The binder covered a strand of the mRNA-capping enzyme subunit beta from Nosematidae, together with the loops at either end, one rich in leucine and the other in basic residues. A nearby helix and the target's N-terminal segment completed the surface.

Target sequence: MEFLNSKRNTTTDVWEIIKSELAGTSSVKYEVEARLGRIHSKDTDSRLHLNSLTPVIFRKLPRKYVFVPGVDKWDIKPMQKGLESFPMETMQDCFKYLSDGNRIRYVNNRLIFCEKKRKIKVLDIYFPEMKYDVRISVMTEEKQMGRMSNSKVNFVRHRDRTSYNDGVFNYDFTVVTNEDTVTYEVEIEVDDPNYSIERFIRRFTELNVQKRM

The starting minibinder, 70 residues long: SDFIERLERESEEELKESNRKLIDTLFEWVDQGPIFIVPVYYKDGVVVIEIKEDDTPEEIREKLRKLLKM

Folding the sequences together gives this model.
């Protein structure tokens, strides 16, 4: 039986666990991102509810749950307000996702690249005191030049993105359109491979929305 | 922080009931294959339980039973 003093900084204990899971990801080899969303029950069509006082870290979700990226539209502007002092850029593009696992990026109807990303690690973090949960993804990518397969297009995503950059992270706010569906995605991407894991954790928790009880 | 404030204002009975609900949920998940790390908080400390990929259902149940005894 292990007990820790409840007056100690228990956020630090969860912080240390996440930090340990992300150890070694400060490298040019990896793309690291955190996406805000909800751990969603397939059965009840609602967000996971746990009676936990601190975040719970999943390396693998229970089978009846899936992580659904996206936030409510009305949370976007409040989140952006804290980032106004950073350089900002806007971008529009289109991704076509192929049945072979590749995706093709178009900007102004011009093919920019074809790539396949390989997931190395995924963590889903339930935040009992926050409105949103977080998926952290660690990936490598393989760009494919000049090779166009006959693979079918599974779906198309049109992205209208606003990005803020603080020198270490990109804060991406994307309106994604897929046919008639519109979603509002919020991501923090690591831009400096020598990033601080502690700072990364702080940033995606600060961007989140405090839940009222 | 939110956690510290919440822990300080909850009564011991409320915390025990909250922990019991949490542990009941974890028992429901034993056969669903999750891999997770869950802290369970008490007024005077915390117990961190890790469920690993190679834990058997019986090993997971034993970990959860130890939590119930606290």
């Amino acid at each position: 039986m292990e007990f820790l003093n409840s007056k100690r900084n228990t956020t630090t204990d969860v912080w240390e666990i996440i930090k340990s899971e992300l150890a070694g990801t400060s490298s040019v080899k990896y793309e690291v991102e955190a996406r805000l969303g909800r751990i969603h029950s397939k059965d009840t069509d609602s967000r996971l509810h746990l009676n936990s006082l601190t975040p719970v870290i999943f390396r693998k979700l229970p089978r009846k749950y899936v992580f659904v990226p996206g936030v409510d539209k009305w949370d976007i502007k409040p989140m952006q307000k804290g980032l106004e002092s950073f350089p900002m850029e806007t971008m529009q593009d289109c991704f076509k996702y192929l049945s072979d696992g590749n995706r093709i990026r178009y900007v102004n109807n011009r093919l920019i690249f074809c790539e396949k990303k390989r997931k190395i690690k995924v963590l889903d973090i339930y935040f009992p005191e926050m409105k949103y949960d977080v998926r952290i993804s660690v990936m490598t990518e393989e760009k494919q030049m000049g090779r166009m397969s006959n693979s079918k297009v599974n779906f198309v995503r049109h992205r209208d993105r606003t990005s803020y950059n603080d020198g270490v992270f990109n804060y991406d706010f994307t309106v994604v359109t897929n046919e008639d569906t519109v979603t509002y995605e919020v991501e923090i991407e690591v831009d400096d491979p020598n990033y601080s894991i502690e700072r990364f954790i702080r940033r995606f928790t600060e961007l989140n929305v405090q839940k009222r009880m | 922080s939110d956690f510290i404030e919440r822990l300080e204002r909850e009564s011991e009975e409320e915390l025990k009931e909250s922990n019991r609900k949490l542990i009941d949920t974890l028992f429901e998940w034993v056969d669903q294959g999750p891999i997770f790390i869950v802290p369970v908080y008490y007024k005077d400390g915390v117990v961190v339980i890790e469920i690993k990929e190679d834990d058997t259902p019986e090993e997971i149940r034993e970990k959860l039973r130890k939590l119930l005894k606290m």

At the start, the binder's first strand paired with the backbone of target Ile57, Arg59 and Lys60, while its first two helices lay against the loop carrying target Leu50 and Leu53. All structures and binding outcomes here were computed, with no affinity measurements behind them.

## Mutant 1: Glu10 and Lys21

With methionine in place of both Glu10 and Lys21, predicted binding was stronger. Loop residue 10 had only grazed target Leu53 and now packed against it, plausibly because methionine suits a leucine neighbour better than a carboxylate does. Residue 21, in the second helix, stayed against target Asn51. Neither swap was tested alone, and both entered the running best.

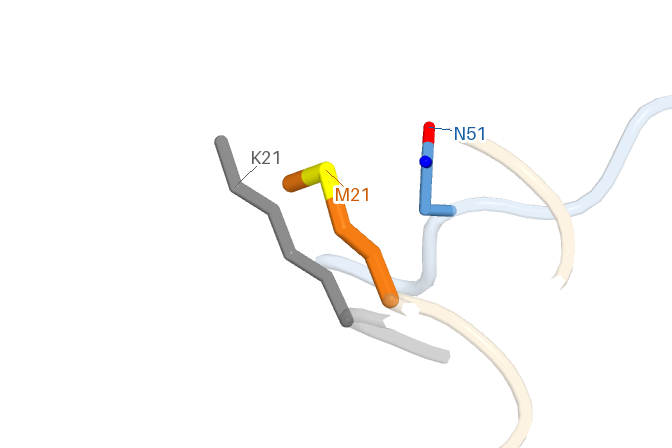
Methionine in place of Lys21 beside target Asn51, with the old side chain gray, the new one orange and the target's residues blue. These views use one predicted model apiece and draw its polar contacts as dashes; the discussion ignores those that don't recur across predictions.

## Mutant 2: Leu7 and Leu22

Aspartate in place of Leu7 and glutamine in place of Leu22 ranked far worse. Both helical positions kept their target neighbours, Leu53 for residue 7 and Leu50, Asn51 and Ser52 for residue 22, but the binder shifted and lost hydrogen bonds to that loop. Polar groups probably sat poorly among its leucines. The pair was dropped.

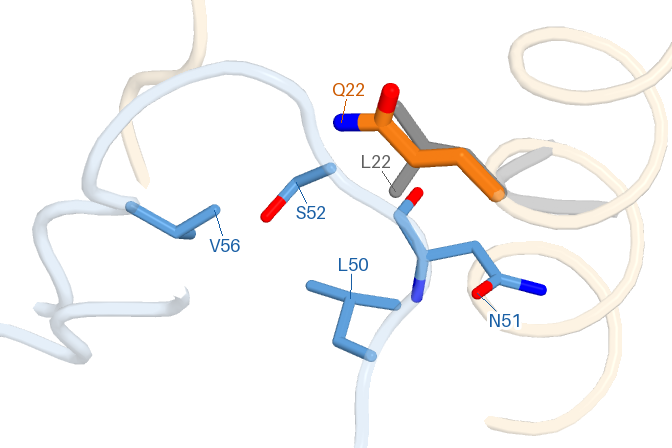
Glutamine in place of Leu22, with target Leu50, Asn51, Ser52 and Val56.

## Mutant 3: Leu7, Pro34, Phe36 and Val38

This mutant put valine in place of Leu7, lysine in place of Pro34, arginine in place of Phe36 and alanine in place of Val38, and it was far inferior by the score. Binder residues 34, 36 and 38 had covered target Pro62, Phe58 and Val56. The mutant could not be placed reliably, so damage to that nonpolar packing was only a likely explanation.

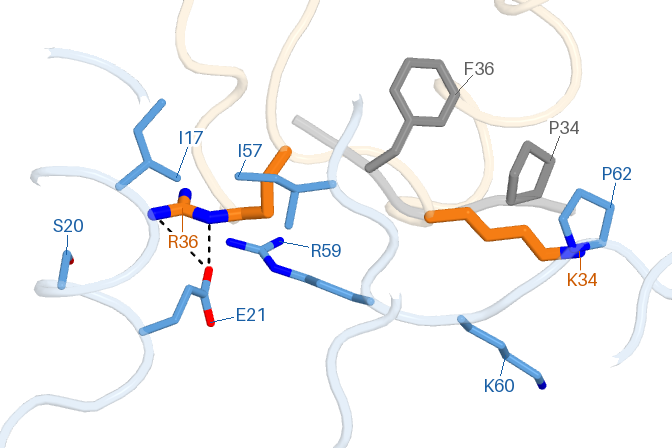
Lysine in place of Pro34 and arginine in place of Phe36, with target residues including Ile57, Arg59, Lys60 and Pro62.

## Mutant 4: Pro34

Arginine in place of Pro34 was predicted to impair binding. The loop proline had rested on target Pro62. Arginine touched more of the target and hydrogen-bonded to its Leu61 backbone, but brought positive charge close to its Lys60 and Arg63. Repulsion probably outweighed the added contact, and proline stayed.

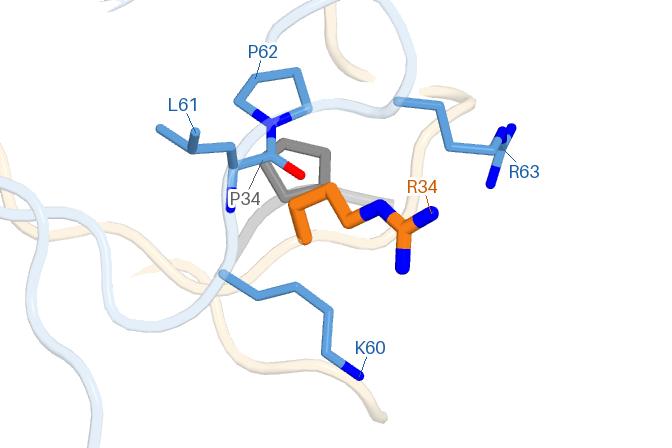
Arginine in place of Pro34, with target Lys60, Leu61, Pro62 and Arg63.

## Mutant 5: Ser18

Isoleucine in place of Ser18 left the ranking about level. This second-helix position gave up hydrogen bonds to target Asn51 and packed against target Leu53 instead, apparently an even trade. The swap was not kept.

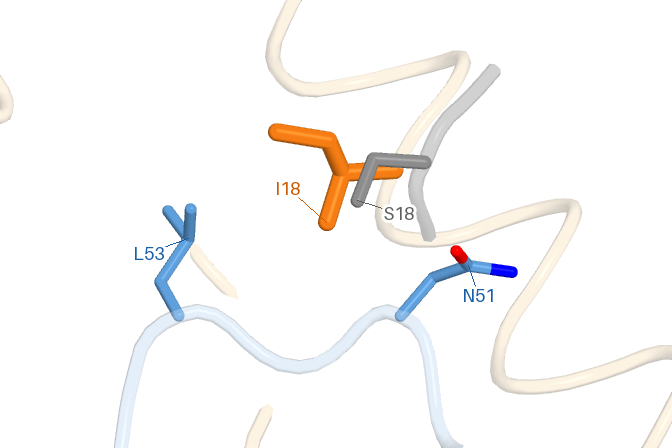
Isoleucine in place of Ser18, with target Asn51 and Leu53.

## Mutant 6: Lys43

The predicted effect of arginine in place of Lys43 was neutral. Neither side chain made lasting contact with the target from this loop, and the charge was conserved. Lysine remained.

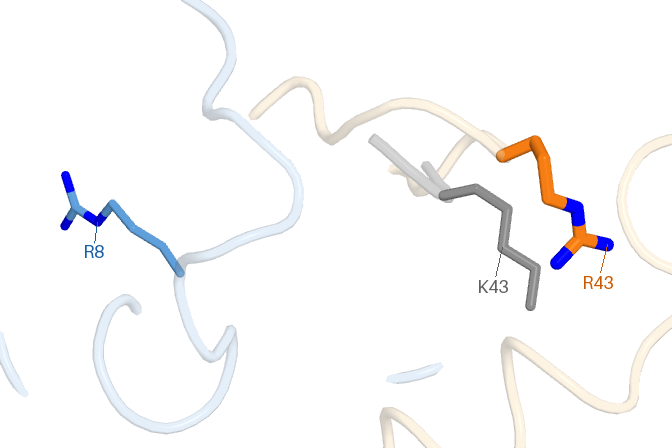
Arginine in place of Lys43, with target Arg8.

## Mutant 7: Phe36

Leucine in place of Phe36 was predicted to improve binding and joined the running best. Both side chains packed from the first strand onto target Phe58, and binder Ser18 lost its hydrogen bonds to target Asn51, so the contacts did not explain the gain. The smaller nonpolar residue may have fitted more easily against the ring.

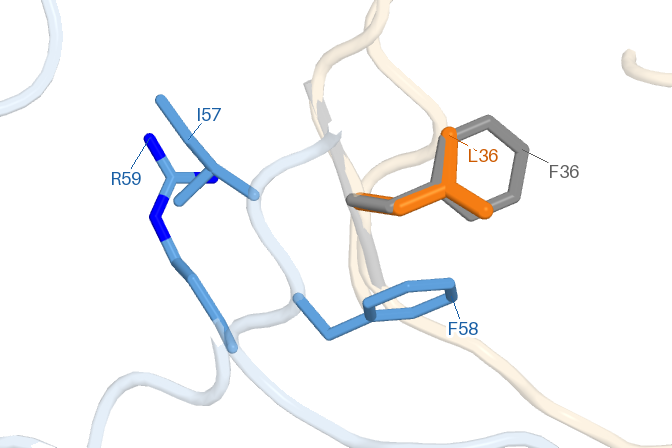
Leucine in place of Phe36, with target Ile57, Phe58 and Arg59.

## Mutant 8: Lys52

With leucine in place of Lys52, predicted binding was essentially unchanged. The loop lysine had no stable target partner, and leucine only brushed target Arg59, presumably burying too little to matter. It was set aside.

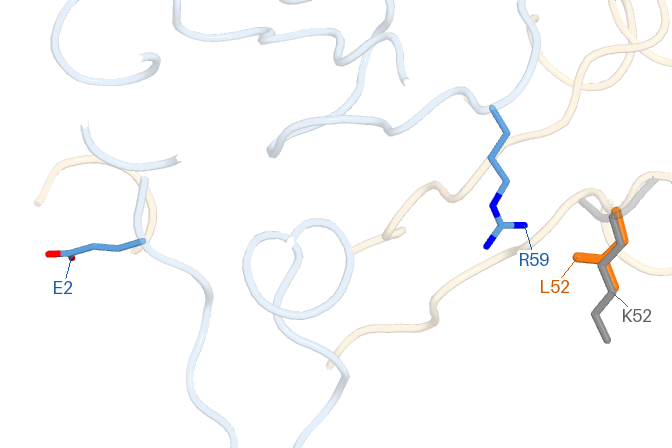
Leucine in place of Lys52, with target Glu2 and Arg59.

## Mutant 9: Ser1, Phe3, Ile37 and Val47

Tyrosine in place of both Ser1 and Ile37, lysine in place of Phe3 and phenylalanine in place of Val47 ranked about even with the running best. Binder Tyr37 preserved the strand pairing and added a hydrogen bond to target Glu21, Tyr1 reached target Thr10 and Thr12, and residue 47 stayed on the target's Phe3. However, binder residues 3 and 10 stopped packing against target Leu53. Gains and losses may have cancelled, and nothing was carried forward.

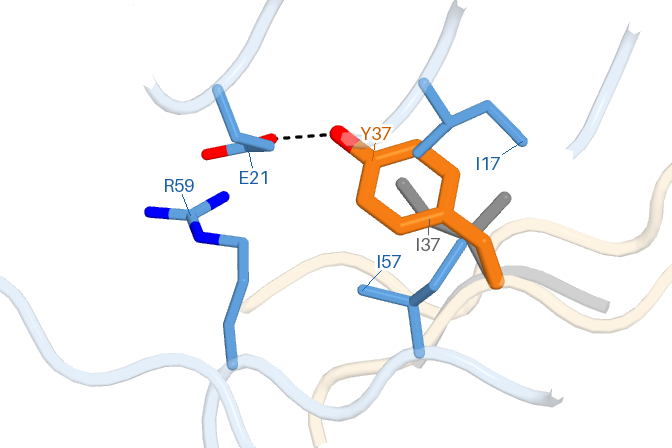
Tyrosine in place of Ile37, with target Ile17, Glu21, Ile57 and Arg59.

## Mutant 10: Lys52

Histidine in place of Lys52 made no appreciable difference to the score and was not retained. Like lysine, it found no steady partner on the target, again suggesting a peripheral position.

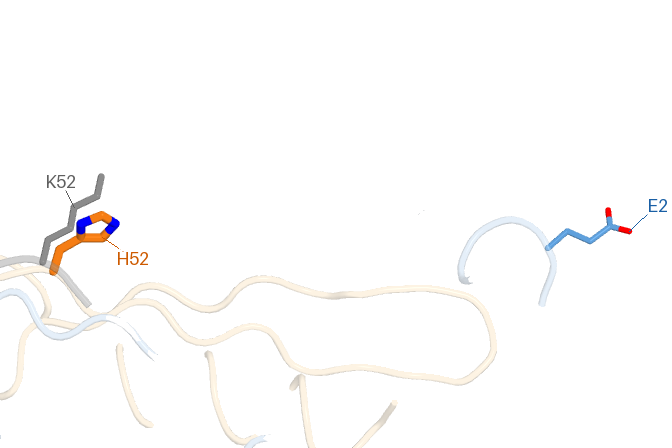
Histidine in place of Lys52, with target Glu2.

## Mutant 11: Leu15 and Pro34

Tyrosine in place of Leu15 with serine in place of Pro34 had a large negative predicted effect. Residue 15, in the second helix, lost its faint touch on target Leu53. Serine stayed against target Pro62 and added a hydrogen bond to the backbone of target Lys60, while binder Gln32 left target Lys64. Such modest changes hardly explained the drop. Losing proline's rigidity or fitting in a bulky tyrosine could have contributed.

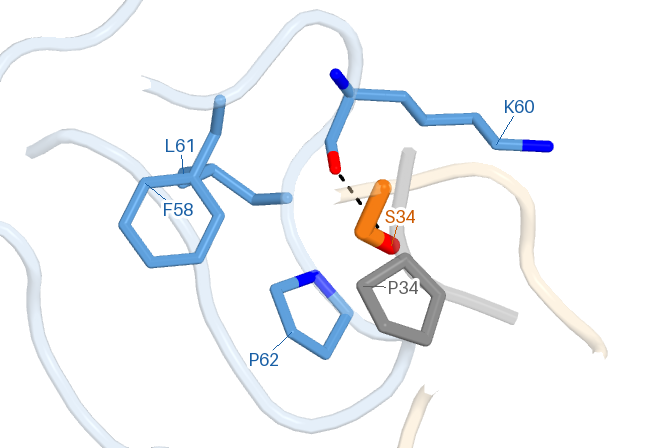
Serine in place of Pro34, with target Phe58, Lys60, Leu61 and Pro62.

## Mutant 12: Arg6, Met21, Glu62 and Leu64

With glutamate in place of Arg6, leucine in place of Met21, lysine in place of Glu62 and glycine in place of Leu64, predicted binding was far weaker. The charge reversal in the first helix removed a salt bridge to target Glu129, and the binder moved, though residue 21 still met target Asn51. Residues 62 and 64 had no steady target contacts, but glycine could have destabilized their helix. No single swap could be blamed.

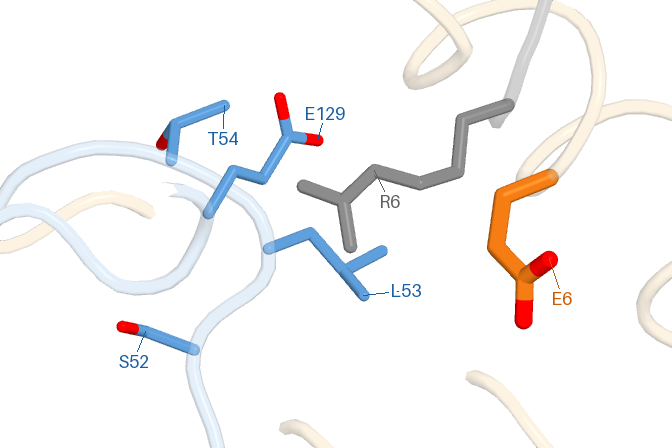
Glutamate in place of Arg6, with target Ser52, Leu53, Thr54 and Glu129.

## Mutant 13: Phe3, Leu7, Met21 and Ile35

A mutant with valine in place of both Phe3 and Leu7, lysine in place of Met21 and glutamine in place of Ile35 was superior by the score and became the running best. In the first helix, Val3 held target Leu53 and Thr54 but no longer reached Thr10, and Val7 still skimmed Leu53. The restored Lys21 lay against target Asn51. Binder Gln35 kept the backbone pairing and packing with target Arg59 and Lys60, where a polar side chain may have suited the charged surroundings. The contacts did not reveal which swap helped.

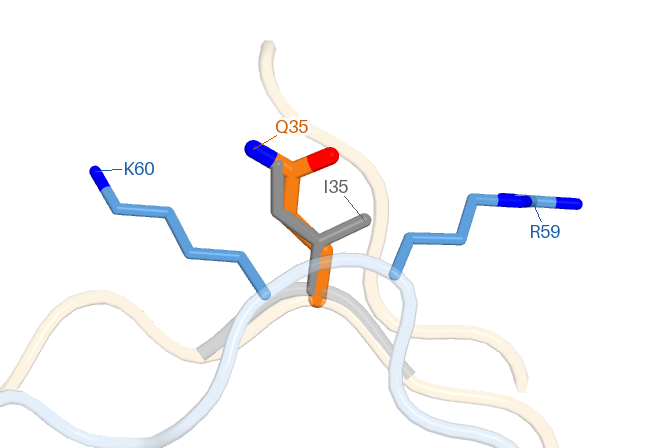
Glutamine in place of Ile35, with target Arg59 and Lys60.

## Mutant 14: Arg6

Lysine in place of Arg6 ranked about the same. It kept the salt bridge to target Glu129 but lost a hydrogen bond to the backbone of target Leu53, suggesting that the charge mattered more than that bond. The running best kept arginine.

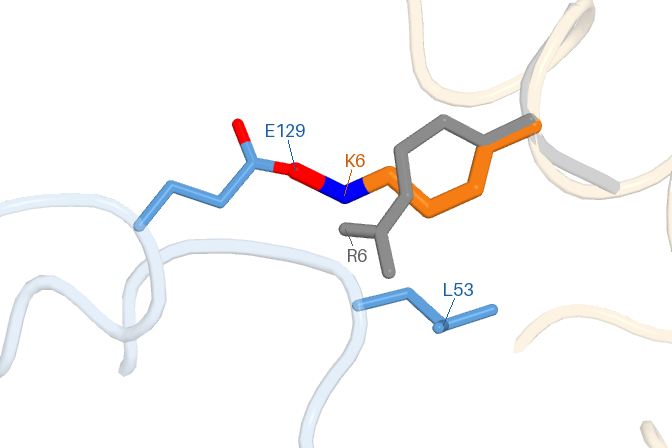
Lysine in place of Arg6, with target Leu53 and Glu129.

## Mutant 15: Trp29, Gln32, Gln35 and Val48

Methionine in place of Trp29, aspartate in place of Gln32, serine in place of Gln35 and threonine in place of Val48 were together predicted to impair binding. From the second helix, tryptophan had spanned target Leu48, Leu50, Phe58, Pro62 and Tyr65, whereas methionine reached only Pro62 and Tyr65. The other swaps gave up packing on target Lys64, Arg59 and Thr12, respectively. Thinner coverage probably outweighed new contacts elsewhere, and the set was dropped.

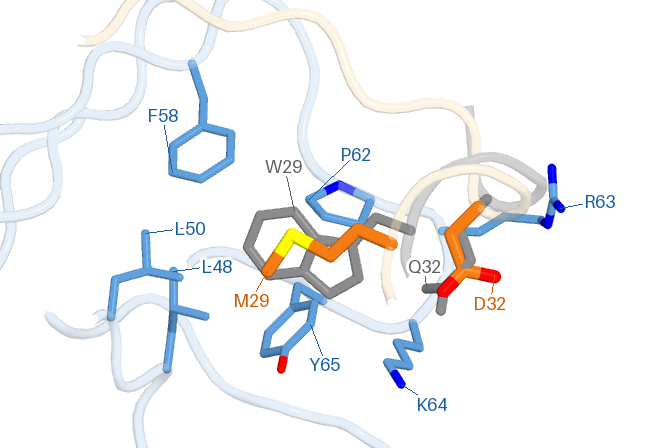
Methionine in place of Trp29 and aspartate in place of Gln32, with target residues including Leu48, Leu50, Phe58, Lys64 and Tyr65.

## Mutant 16: Pro34, Gln35, Pro39 and Val46

Phenylalanine in place of Pro34, valine in place of Gln35, histidine in place of Pro39 and alanine in place of Val46 had a neutral predicted effect. The first three kept their target partners: Pro62, the Arg59 and Lys60 pair, and Val14. In the second strand, residue 46 traded packing on target Thr12 for backbone pairing with target Leu4. The largely preserved contacts fitted the even result, and the running best stood.

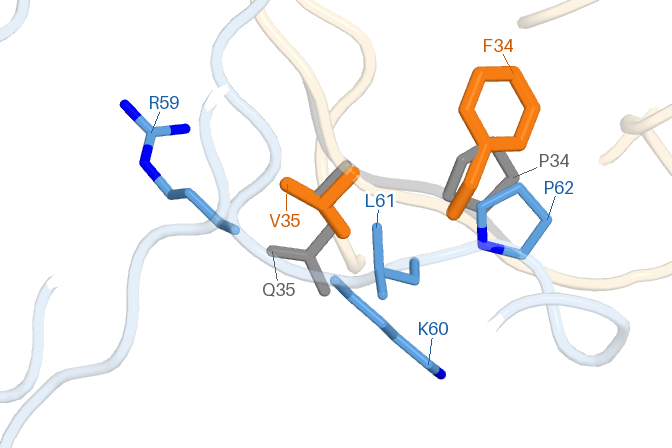
Valine in place of Gln35 and phenylalanine in place of Pro34, with target Arg59, Lys60, Leu61 and Pro62.

## Mutant 17: Leu36

Arginine in place of Leu36 ranked far worse. It still lay against target Phe58, but probably at the cost of burying a charge on a nonpolar surface. Binder Gln32 also lost its backbone pairing with target Arg63, and binder Pro39 left target Val14. Leucine stayed.

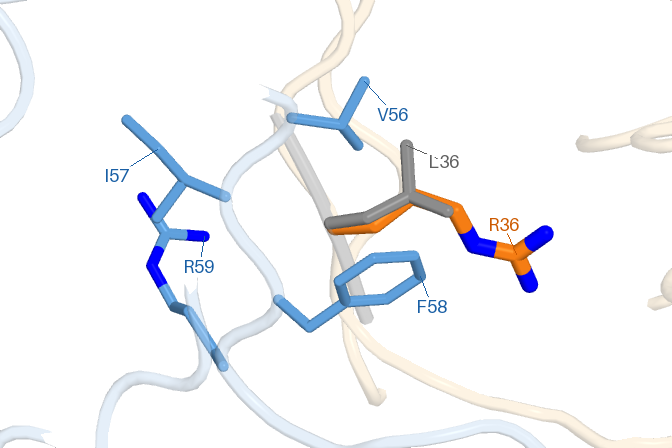
Arginine in place of Leu36, with target Val56, Ile57, Phe58 and Arg59.

## Mutant 18: Trp29, Pro34, Pro39 and Val46

With phenylalanine in place of both Trp29 and Pro34, isoleucine in place of Pro39 and alanine in place of Val46, predicted binding was about unchanged. Binder Phe29 kept all of tryptophan's target partners except Leu48, and Phe34 stayed on target Pro62. Binder Ile39 spread from target Val14 onto Thr12 and Ile17, perhaps compensating, while Ala46 left Thr12 to pair with the backbone of target Ser6. These swaps were not adopted.

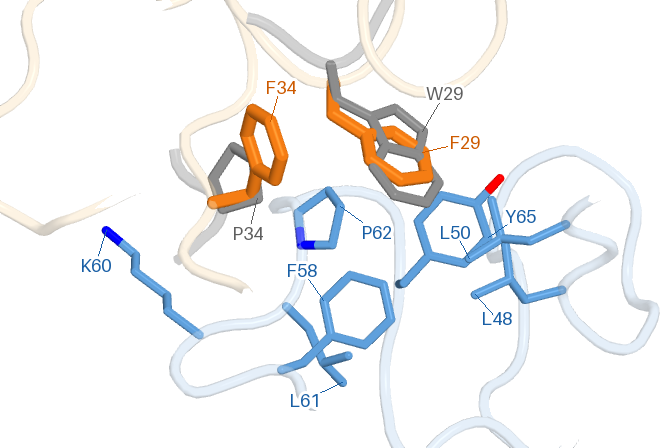
Phenylalanine in place of Trp29 and Pro34, with target residues including Leu48, Leu50, Phe58, Pro62 and Tyr65.

## The design and the site

Mutant 13 was the best overall, ranking far better than the start, with a confidently predicted interface. It differed from the start by Val3, Val7, Met10, Gln35 and Leu36.

Its sequence: SDVIERVERMSEEELKESNRKLIDTLFEWVDQGPQLIVPVYYKDGVVVIEIKEDDTPEEIREKLRKLLKM

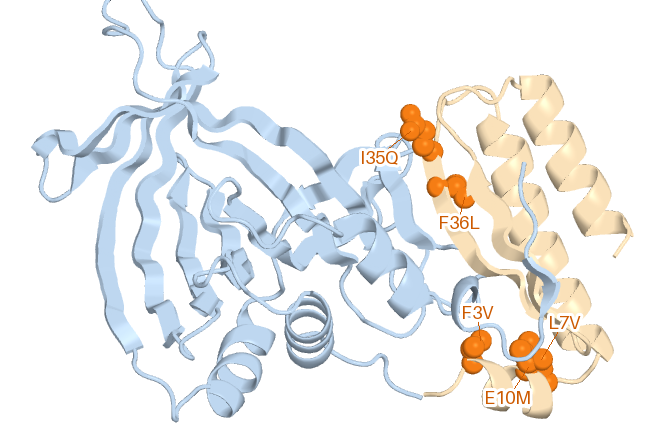
The whole final complex, with the target pale blue, the binder pale orange and side chains that differ from the start as orange spheres.

The predictions favored a binder strand paired through positions 35 and 37 with the backbone of target Ile57, Arg59 and Lys60, a pairing that survived several side-chain changes. The clearest preference was at binder position 36, facing target Phe58, where leucine ranked above phenylalanine and arginine far below leucine. At position 34, they favored proline on target Pro62 and tolerated phenylalanine in combined swaps.

With less certainty, since the evidence came mostly from grouped swaps, they favored an aromatic residue at 29 over target Leu50, Phe58 and Tyr65, nonpolar residues at 3, 7, 10 and 22 along the target's leucine-rich loop, and arginine or lysine at 6 opposite target Glu129. The predictions argued most directly against arginine at binder positions 34 and 36, and more tentatively against an acid at 6, polar residues at 7 and 22, serine at 34 and glycine within the third helix.